Interviewer: How does the starting nanobody sit on its target, the phosphatidylglycerol/phosphatidylinositol transfer protein from Mortierella sp. AM989?

The nanobody: QVQLQESGGGLVQAGGSLRLSCAASGSLTGVLSLGWYRQAPGKLRELVAAITGGGTIEYADSVKGRFTISRDNAKNTVYLQMNSLKAEDTAVYYCNAMLNRGGIAKDYWGQGTQVTVSS

The target: MKLSTAISALLIIGTANVFAATESPNTVACRFSNPANNMFTLSAPGIVSPYPVCQGTEHCLTLTGTLKEPIIAPASLSFITRFSMNNITAGGSEHDLCALLAAQGTPCPVPVTTTSLRVCVPIEPRFPTIWVFDMQSKARNGNGNPIFCETSTIRLSNCTATA

Predicted complex (target, then binder):
């Protein structure tokens, strides 16, 4: 009967949908977000650099796309890091987005003609290298509008701090 | 909640050995990792050795074969056996417990113990 087929399909979909933590320098949109509501529309996946990501130096995210409104202070960027395997929250930080953008040459107010956003934050050495994390980066404009939300799946390597 | 107390640091000649201990008071349930970190002046803190909740052990490349991490669950204590010590091992050594508390990884740090390796 159709109900039996639907149950079997759900079981197959469930097994086929087993989450696999795949490390990548490319981001995907945050789960449970609607990218259409964001003021920055990505034209390609975001890029994490350096890759592999190093503990003890900066972690950078570069986004390419189009901006629907200027980015104005006070804008914020939040990071939430979760263990990829079990979704336990491993950490988080809040930043002044305009300060981060200014450090990369794009001070607020960021004009709508801007096609690239780059932010960098330090990562303190704290984790064994065997773990894989989902790192969520969420930005909100000074007027409260969402700008972007992107998730990267990464392993944090050990590296030496360099200038 | 959880308090960590390091002991066993001190001055030792190159080629010598030391054993660090980290005694925990309070509950060590929900262990994500137990480990040792070190920080030398002017450098970032770095992982030396860790035991994960699943029992996997990781060492920094610079200490593999010389250092051994172990745990005594009955005594609520983590050890770091340091053999064949070198001048570059000179640092403050910190014990860390990373525990799952309500779906959030919480760090607990000891106050540190100085290890100085003289040539």
């Amino acid at each position: 009967m159709k109900l039996s087929t639907a149950i079997s399909a759900l079981l197959i979909i469930g097994t086929a949908n087993v989450f696999a933590a795949t490390e990548s320098p490319n981001t995907v949109a945050c789960r449970f977000s609607n990218p259409a509501n964001n003021m920055f529309t990505l034209s390609a996946p975001g890029i994490v650099s350096p890759y592999p990501v190093c503990q003890g130096t900066e972690h950078c995210l570069t986004l390419t796309g189009t901006l629907k409104e200027p980015i104005i202070a006070p804008a914020s960027l939040s990071f939430i890091t979760r263990f990829s395997m079990n979704n336990i929250t491993a950490g988080g930080s809040e930043h002044d987005l305009c300060a981060l953008l200014a450090a990369q040459g794009t001070p607020c107010p960021v004009p709508v003609t801007t096609t690239s956003l780059r932010v960098c934050v330090p990562i303190e050495p704290r984790f064994p290298t065997i773990w894989v994390f989902d790192m969520q980066s969420k930005a909100r404009n000074g007027n409260g509008n969402p700008i972007f939300c992107e998730t990267s799946t990464i392993r944090l390597s050990n590296c030496t701090a360099t200038a | 909640q959880v308090q960590l107390q390091e002991s066993g640091g001190g001055l030792v000649q190159a080629g010598g050995s030391l054993r660090l201990s980290c005694a925990a008071s309070g509950s060590l349930t929900g262990v994500l990792s137990l480990g040792w970190y070190r920080q030398a002046p002017g450098k970032l803190r770095e992982l030396v050795a860790a035991i994960t909740g699943g029992g996997t052990i990781e060492y920094a490349d610079s200490v593999k074969g010389r250092f051994t991490i172990s745990r005594d669950n009955a005594k609520n204590t983590v050890y770091l056996q340091m053999n064949s010590l070198k001048a570059e091992d000179t640092a403050v050594y910190y014990c860390n417990a990373m525990l799952n508390r309500g779906g959030i990884a919480k760090d607990y740090w000891g106050q540190g113990t100085q290890v100085t390796v003289s040539s």

Designer: Every structure and binding effect here is computed, not measured. Numbering is sequential along each chain, with no antibody scheme. The nanobody covers the target loop from Arg126 to Trp131. Its Leu32, Ser33, Thr52 and Met98 surround target Trp131, its Glu58 hydrogen-bonds to target Thr129, and its Asp107 forms a salt bridge with target Arg126. The CDR3 backbone pairs with a target strand at Thr89.

Interviewer: What does isoleucine 104 to asparagine do in CDR3?

Designer: It is predicted to weaken binding greatly. Ile104 only grazes target Ile88 and Thr89, yet the variant has no reliable placement. Those light contacts don't explain the loss.

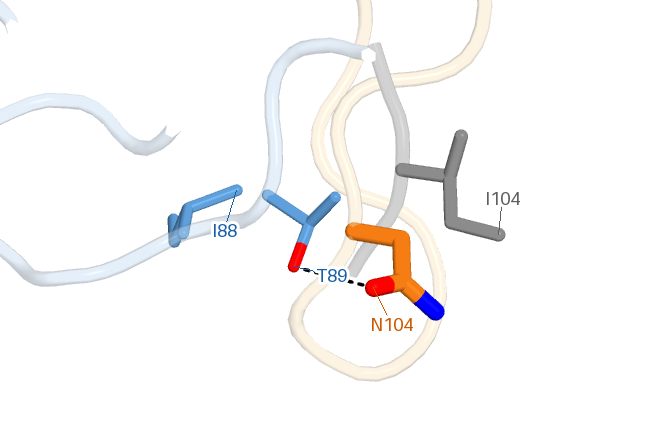
Isoleucine 104 to asparagine, with the old side chain gray, the new one orange, and target Ile88 and Thr89 blue. The close-ups each come from a single predicted structure, whose polar contacts are dashed; the text goes by what most predictions agree on, which may be fewer bonds.

Interviewer: And serine 33 to isoleucine, in CDR1?

Designer: Predicted binding weakens. Ile33 keeps serine's contact with target Trp131 and adds Pro128, but binder Leu32 and Met98 lose Trp131. Despite gains elsewhere, the larger side chain may crowd its neighbours off that ring.

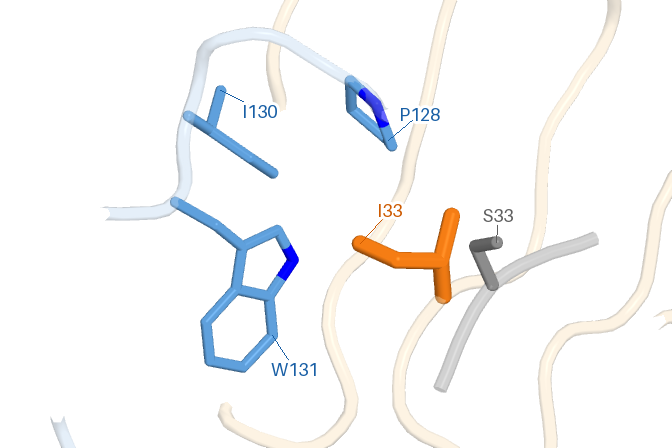
Serine 33 to isoleucine beside target Pro128, Ile130 and Trp131.

Interviewer: What about glutamate 58 to asparagine, in CDR2?

Designer: That is expected to weaken binding sharply. Glu58 rests against target Pro128 and Thr129, hydrogen-bonding to the threonine's backbone and side chain. Shorter, neutral asparagine may miss those bonds, and the docking becomes uncertain.

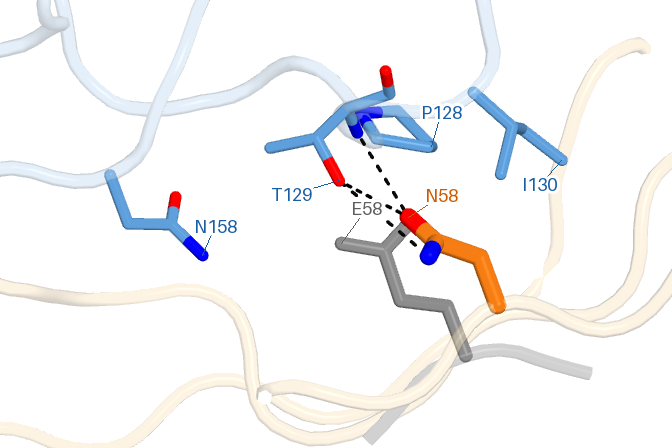
Glutamate 58 to asparagine near target Pro128, Thr129 and Ile130.

Interviewer: And glutamate 58 to leucine?

Designer: Modelled binding is again far weaker, with no dependable pose. Leucine could pack, but its side chain cannot hydrogen-bond to target Thr129.

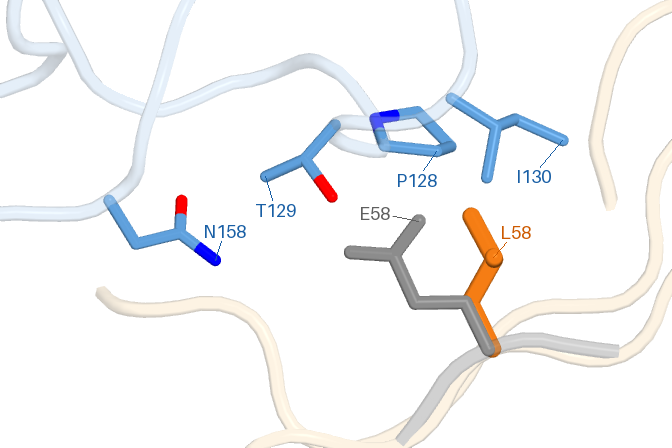
Glutamate 58 to leucine, overlaid on the earlier pose near target Pro128 and Thr129.

Interviewer: How does threonine 52 to asparagine fare, also in CDR2?

Designer: The prediction is much weaker binding. Thr52 lies against target Ile130 and Trp131, whereas the variant finds no convincing fit. A polar amide probably suits that hydrophobic patch poorly.

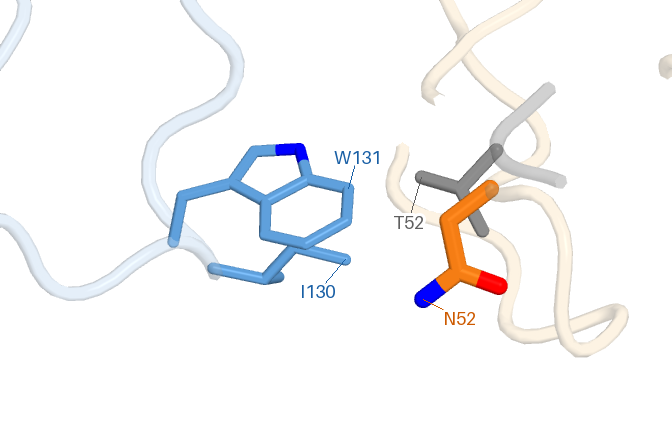
Threonine 52 to asparagine beside target Ile130 and Trp131.

Interviewer: What happens with leucine 32 to aspartate, in CDR1?

Designer: It is predicted to weaken binding severely. Leu32 nestles among target Phe83, Ile88 and Trp131. Burying a charge there is likely costly, and no trustworthy complex emerges.

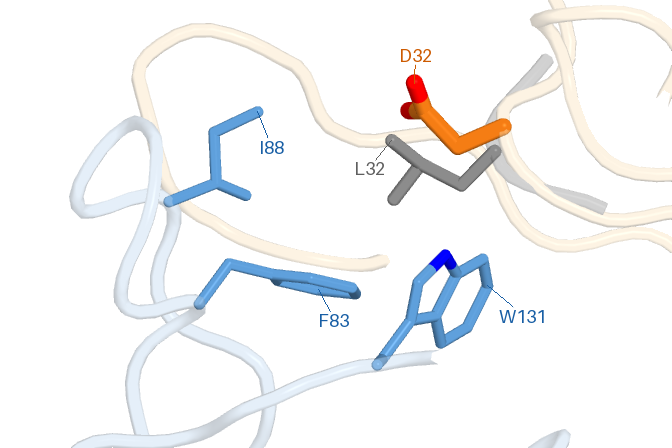
Leucine 32 to aspartate, overlaid on the earlier pose near target Phe83, Ile88 and Trp131.

Interviewer: And threonine 52 to serine?

Designer: Binding is predicted to weaken, so the starting nanobody remains the best design so far. Lacking threonine's methyl group, serine loses target Ile130 and only brushes Trp131, suggesting that nonpolar bulk matters here.

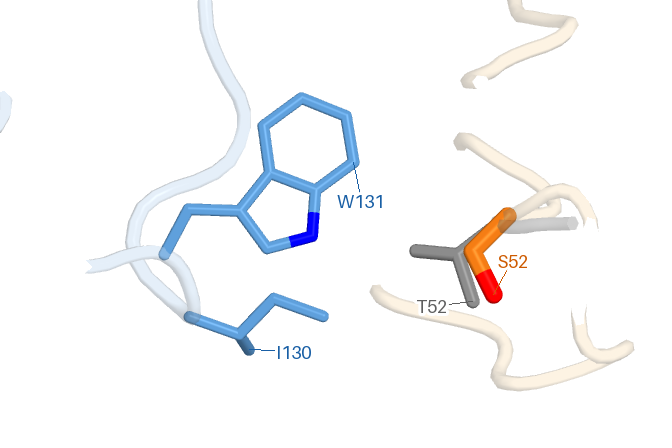
Threonine 52 to serine beside target Ile130 and Trp131.

Interviewer: What about threonine 52 to isoleucine?

Designer: This mutation is predicted to strengthen binding and is carried forward. Ile52 keeps target Ile130 and Trp131 and also reaches Pro128. Binder Glu58 gains a hydrogen bond to the target's Ile130 backbone, while binder Thr56 loses contact with that residue. A larger hydrophobic side chain seems to fill the patch better.

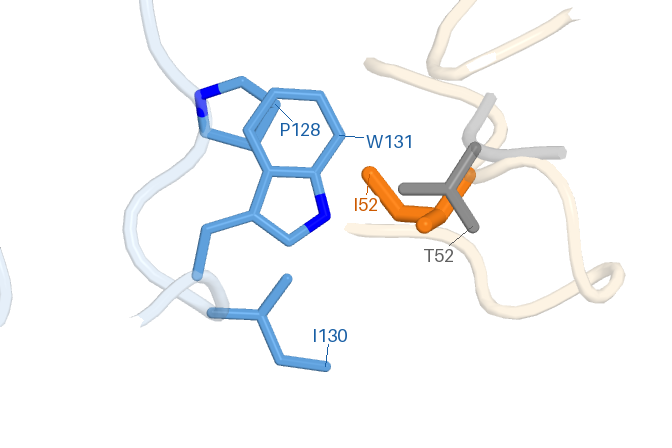
Threonine 52 to isoleucine beside target Pro128, Ile130 and Trp131.

Interviewer: On that design, what does glycine 103 to asparagine do in CDR3?

Designer: Predicted binding strengthens, making the design with Ile52 and Asn103 the best design so far. Position 103 keeps the same backbone hydrogen bond to target Thr89, so its own contacts don't explain the gain. Elsewhere, binder Asp107 and Trp109 gain packing against target Arg126, binder Leu44 meets target Cys159, and binder Asn100 eases off target Ile88. Replacing flexible glycine may subtly reseat the loop.

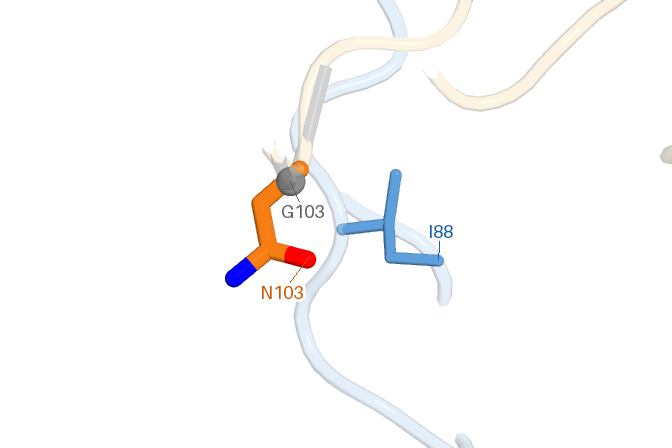
Glycine 103 to asparagine near target Ile88.

Interviewer: The next step is alanine 105 to tyrosine, in the same loop. What follows?

Designer: A large predicted weakening. Tyrosine retains alanine's backbone bond to target Thr89, adds packing against Phe83, Ala90, Arg126 and Phe127, and hydrogen-bonds to Arg126. However, the binder's framework loses contacts present in the best design so far: Leu44 with target Cys159, and Arg45 with target Pro125. The bulky ring may lever the framework away.

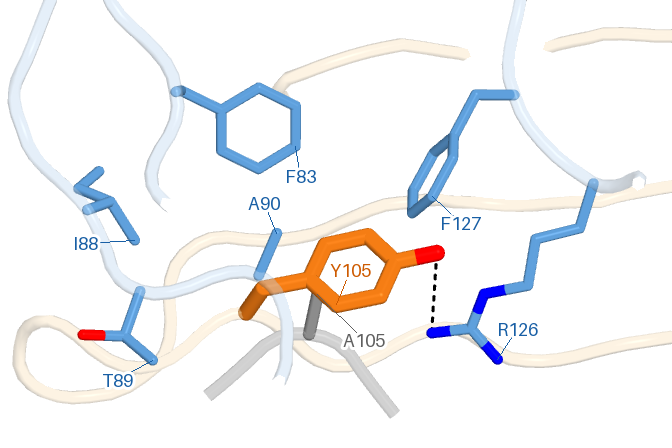
Alanine 105 to tyrosine among target Phe83, Thr89, Ala90, Arg126 and Phe127.

Interviewer: What about leucine 32 to isoleucine?

Designer: It is expected to weaken binding. Both side chains touch target Phe83 and Trp131, but binder Leu44 loses target Gly56 and Cys159, and binder Arg45 loses its hydrogen bond to the target's Pro125 backbone. Branching nearer the backbone may shift how the nanobody sits.

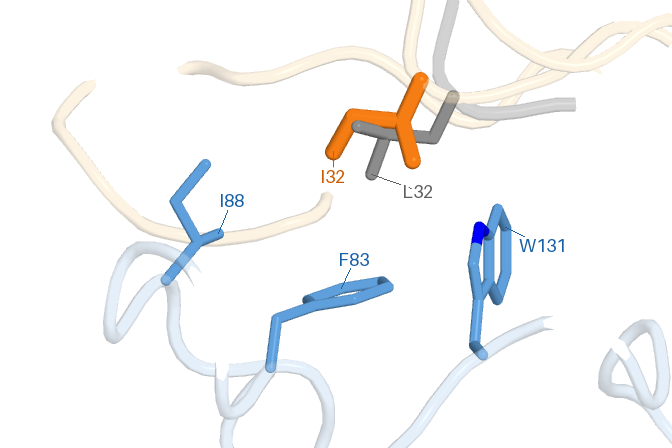
Leucine 32 to isoleucine near target Phe83, Ile88 and Trp131.

Interviewer: And asparagine 100 to phenylalanine, in CDR3?

Designer: Computed binding weakens greatly. Asn100 now only skims target Ile88, and the variant cannot be placed with confidence. The ring may lack room, though the contacts don't establish that.

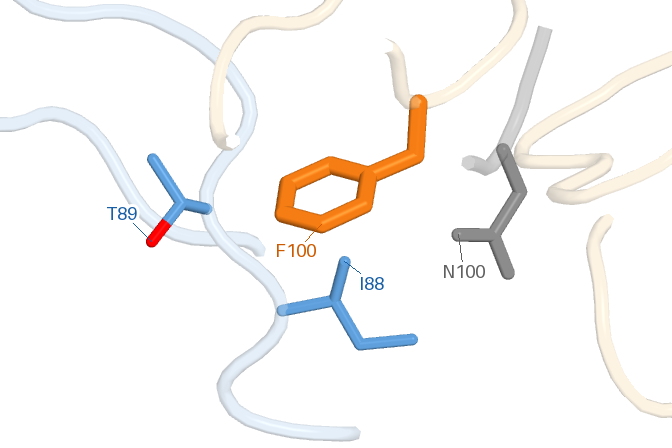
Asparagine 100 to phenylalanine beside target Ile88 and Thr89.

Interviewer: How does glutamate 58 to glycine fare?

Designer: It is predicted to weaken binding drastically, leaving the pose unresolved. Glycine removes the side chain that lies on target Pro128 and hydrogen-bonds to Thr129 and Ile130.

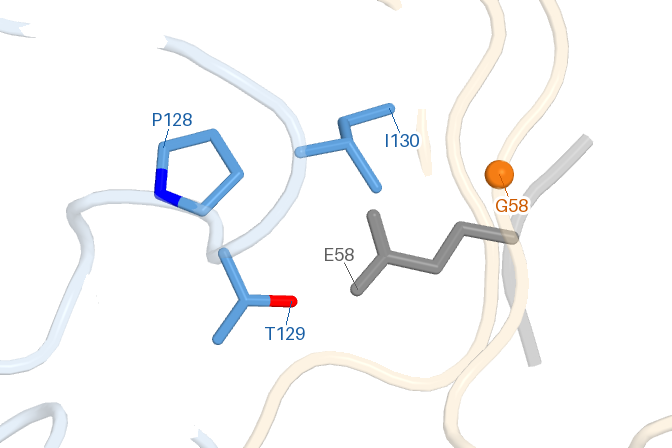
Glutamate 58 to glycine near target Pro128, Thr129 and Ile130.

Interviewer: And glutamate 58 to threonine?

Designer: Far weaker binding is predicted here too, without a settled arrangement. Threonine can hydrogen-bond, but probably lacks the reach and charge to hold the target backbone at Thr129 and Ile130.

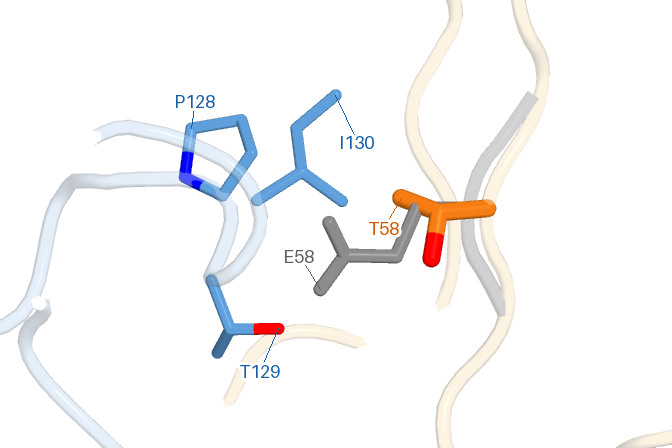
Glutamate 58 to threonine, overlaid on the earlier pose near target Thr129 and Ile130.

Interviewer: What does alanine 50 to isoleucine do in CDR2?

Designer: Predicted binding weakens sharply. Isoleucine presses on target Pro128, which alanine only grazes. Binder Leu32 trades target Trp131 for Ile88, and the framework loses its contact with target Cys159 and its hydrogen bond to Pro125. The added bulk may displace the surrounding interface.

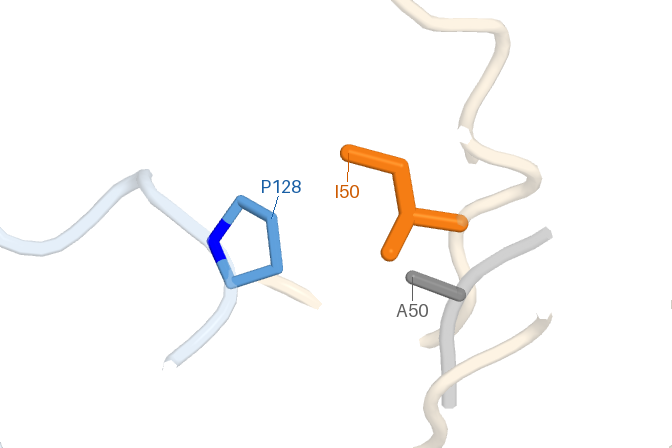
Alanine 50 to isoleucine beside target Pro128.

Interviewer: And alanine 50 to glycine?

Designer: That is also predicted to weaken binding greatly. Glycine makes no lasting target contact, and despite some gains elsewhere, packing against target Pro125, Arg126 and Cys159 is reduced. Alanine may be just large enough to steady this spot without crowding it.

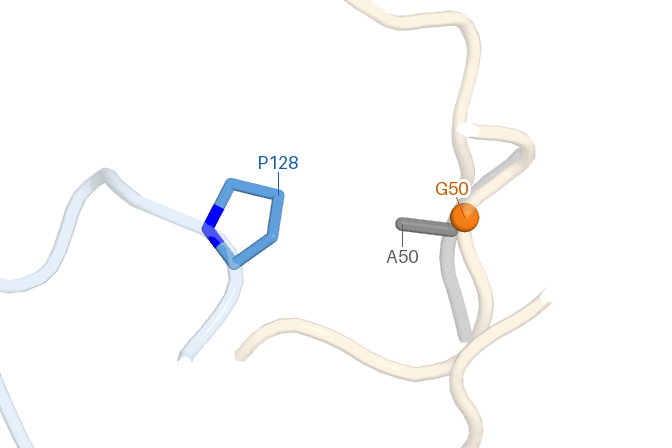
Alanine 50 to glycine beside target Pro128.

Interviewer: What about isoleucine 52 to glutamate?

Designer: Modelled binding becomes much weaker, with no credible docking. A charge replaces the hydrocarbon lying against target Pro128, Ile130 and Trp131, so the loss fits this position's apparent preference for nonpolar side chains.

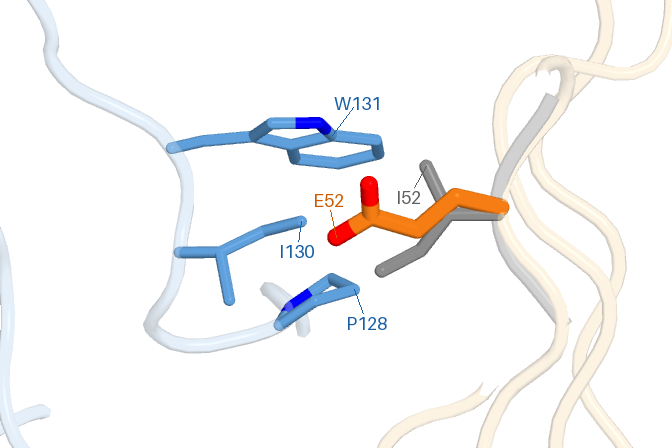
Isoleucine 52 to glutamate, overlaid on the earlier pose near target Pro128, Ile130 and Trp131.

Interviewer: And glutamate 58 to asparagine, now with Ile52 and Asn103 present?

Designer: It is still predicted to weaken binding severely, and the placement is again uncertain. Those mutations apparently cannot compensate for losing glutamate's bonds to target Thr129 and Ile130.

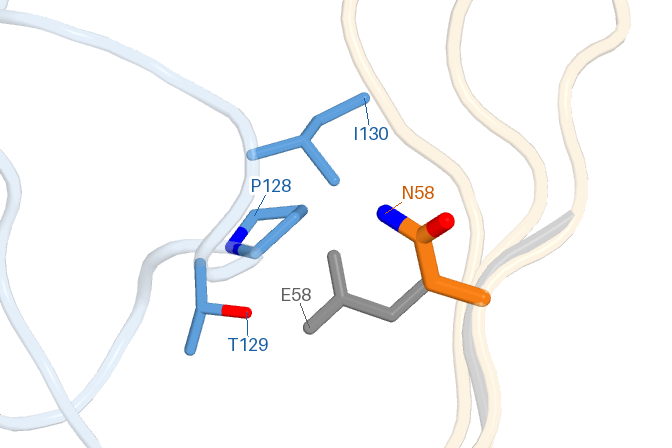
Glutamate 58 to asparagine, overlaid on the earlier pose near target Thr129 and Ile130.

Interviewer: Which design is best overall?

Designer: The one combining threonine 52 to isoleucine with glycine 103 to asparagine. It is predicted to bind far more strongly than the start, with moderate confidence in the modelled interface.

Its sequence: QVQLQESGGGLVQAGGSLRLSCAASGSLTGVLSLGWYRQAPGKLRELVAAIIGGGTIEYADSVKGRFTISRDNAKNTVYLQMNSLKAEDTAVYYCNAMLNRGNIAKDYWGQGTQVTVSS

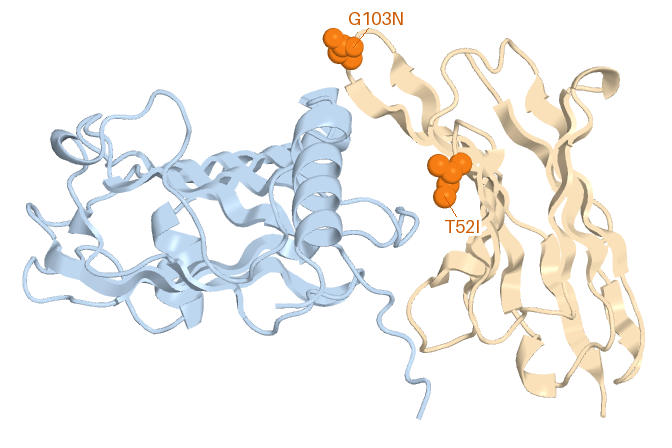
The final complex, with the target pale blue, the binder pale orange, and binder Ile52 and Asn103 side chains as orange spheres.

Interviewer: What does this target want from a binder?

Designer: The predictions favor hydrophobic cover over target Phe83, Pro128, Ile130 and Trp131, best supplied here by binder Leu32 and Ile52. They favor glutamate at binder position 58, hydrogen-bonding to target Thr129 and Ile130, over every replacement tried. The favored CDR3 keeps Asn100 and Ile104, pairs its backbone with target Thr89 through Asn103 and Ala105, and offers Asp107 to target Arg126.

On the binder, they argue against negative charge at 32 or 52, small or polar side chains at 52, glycine at 50, and extra bulk at 33, 50, 100 or 105. New local contacts can accompany weaker predicted binding when the rest of the interface gives way.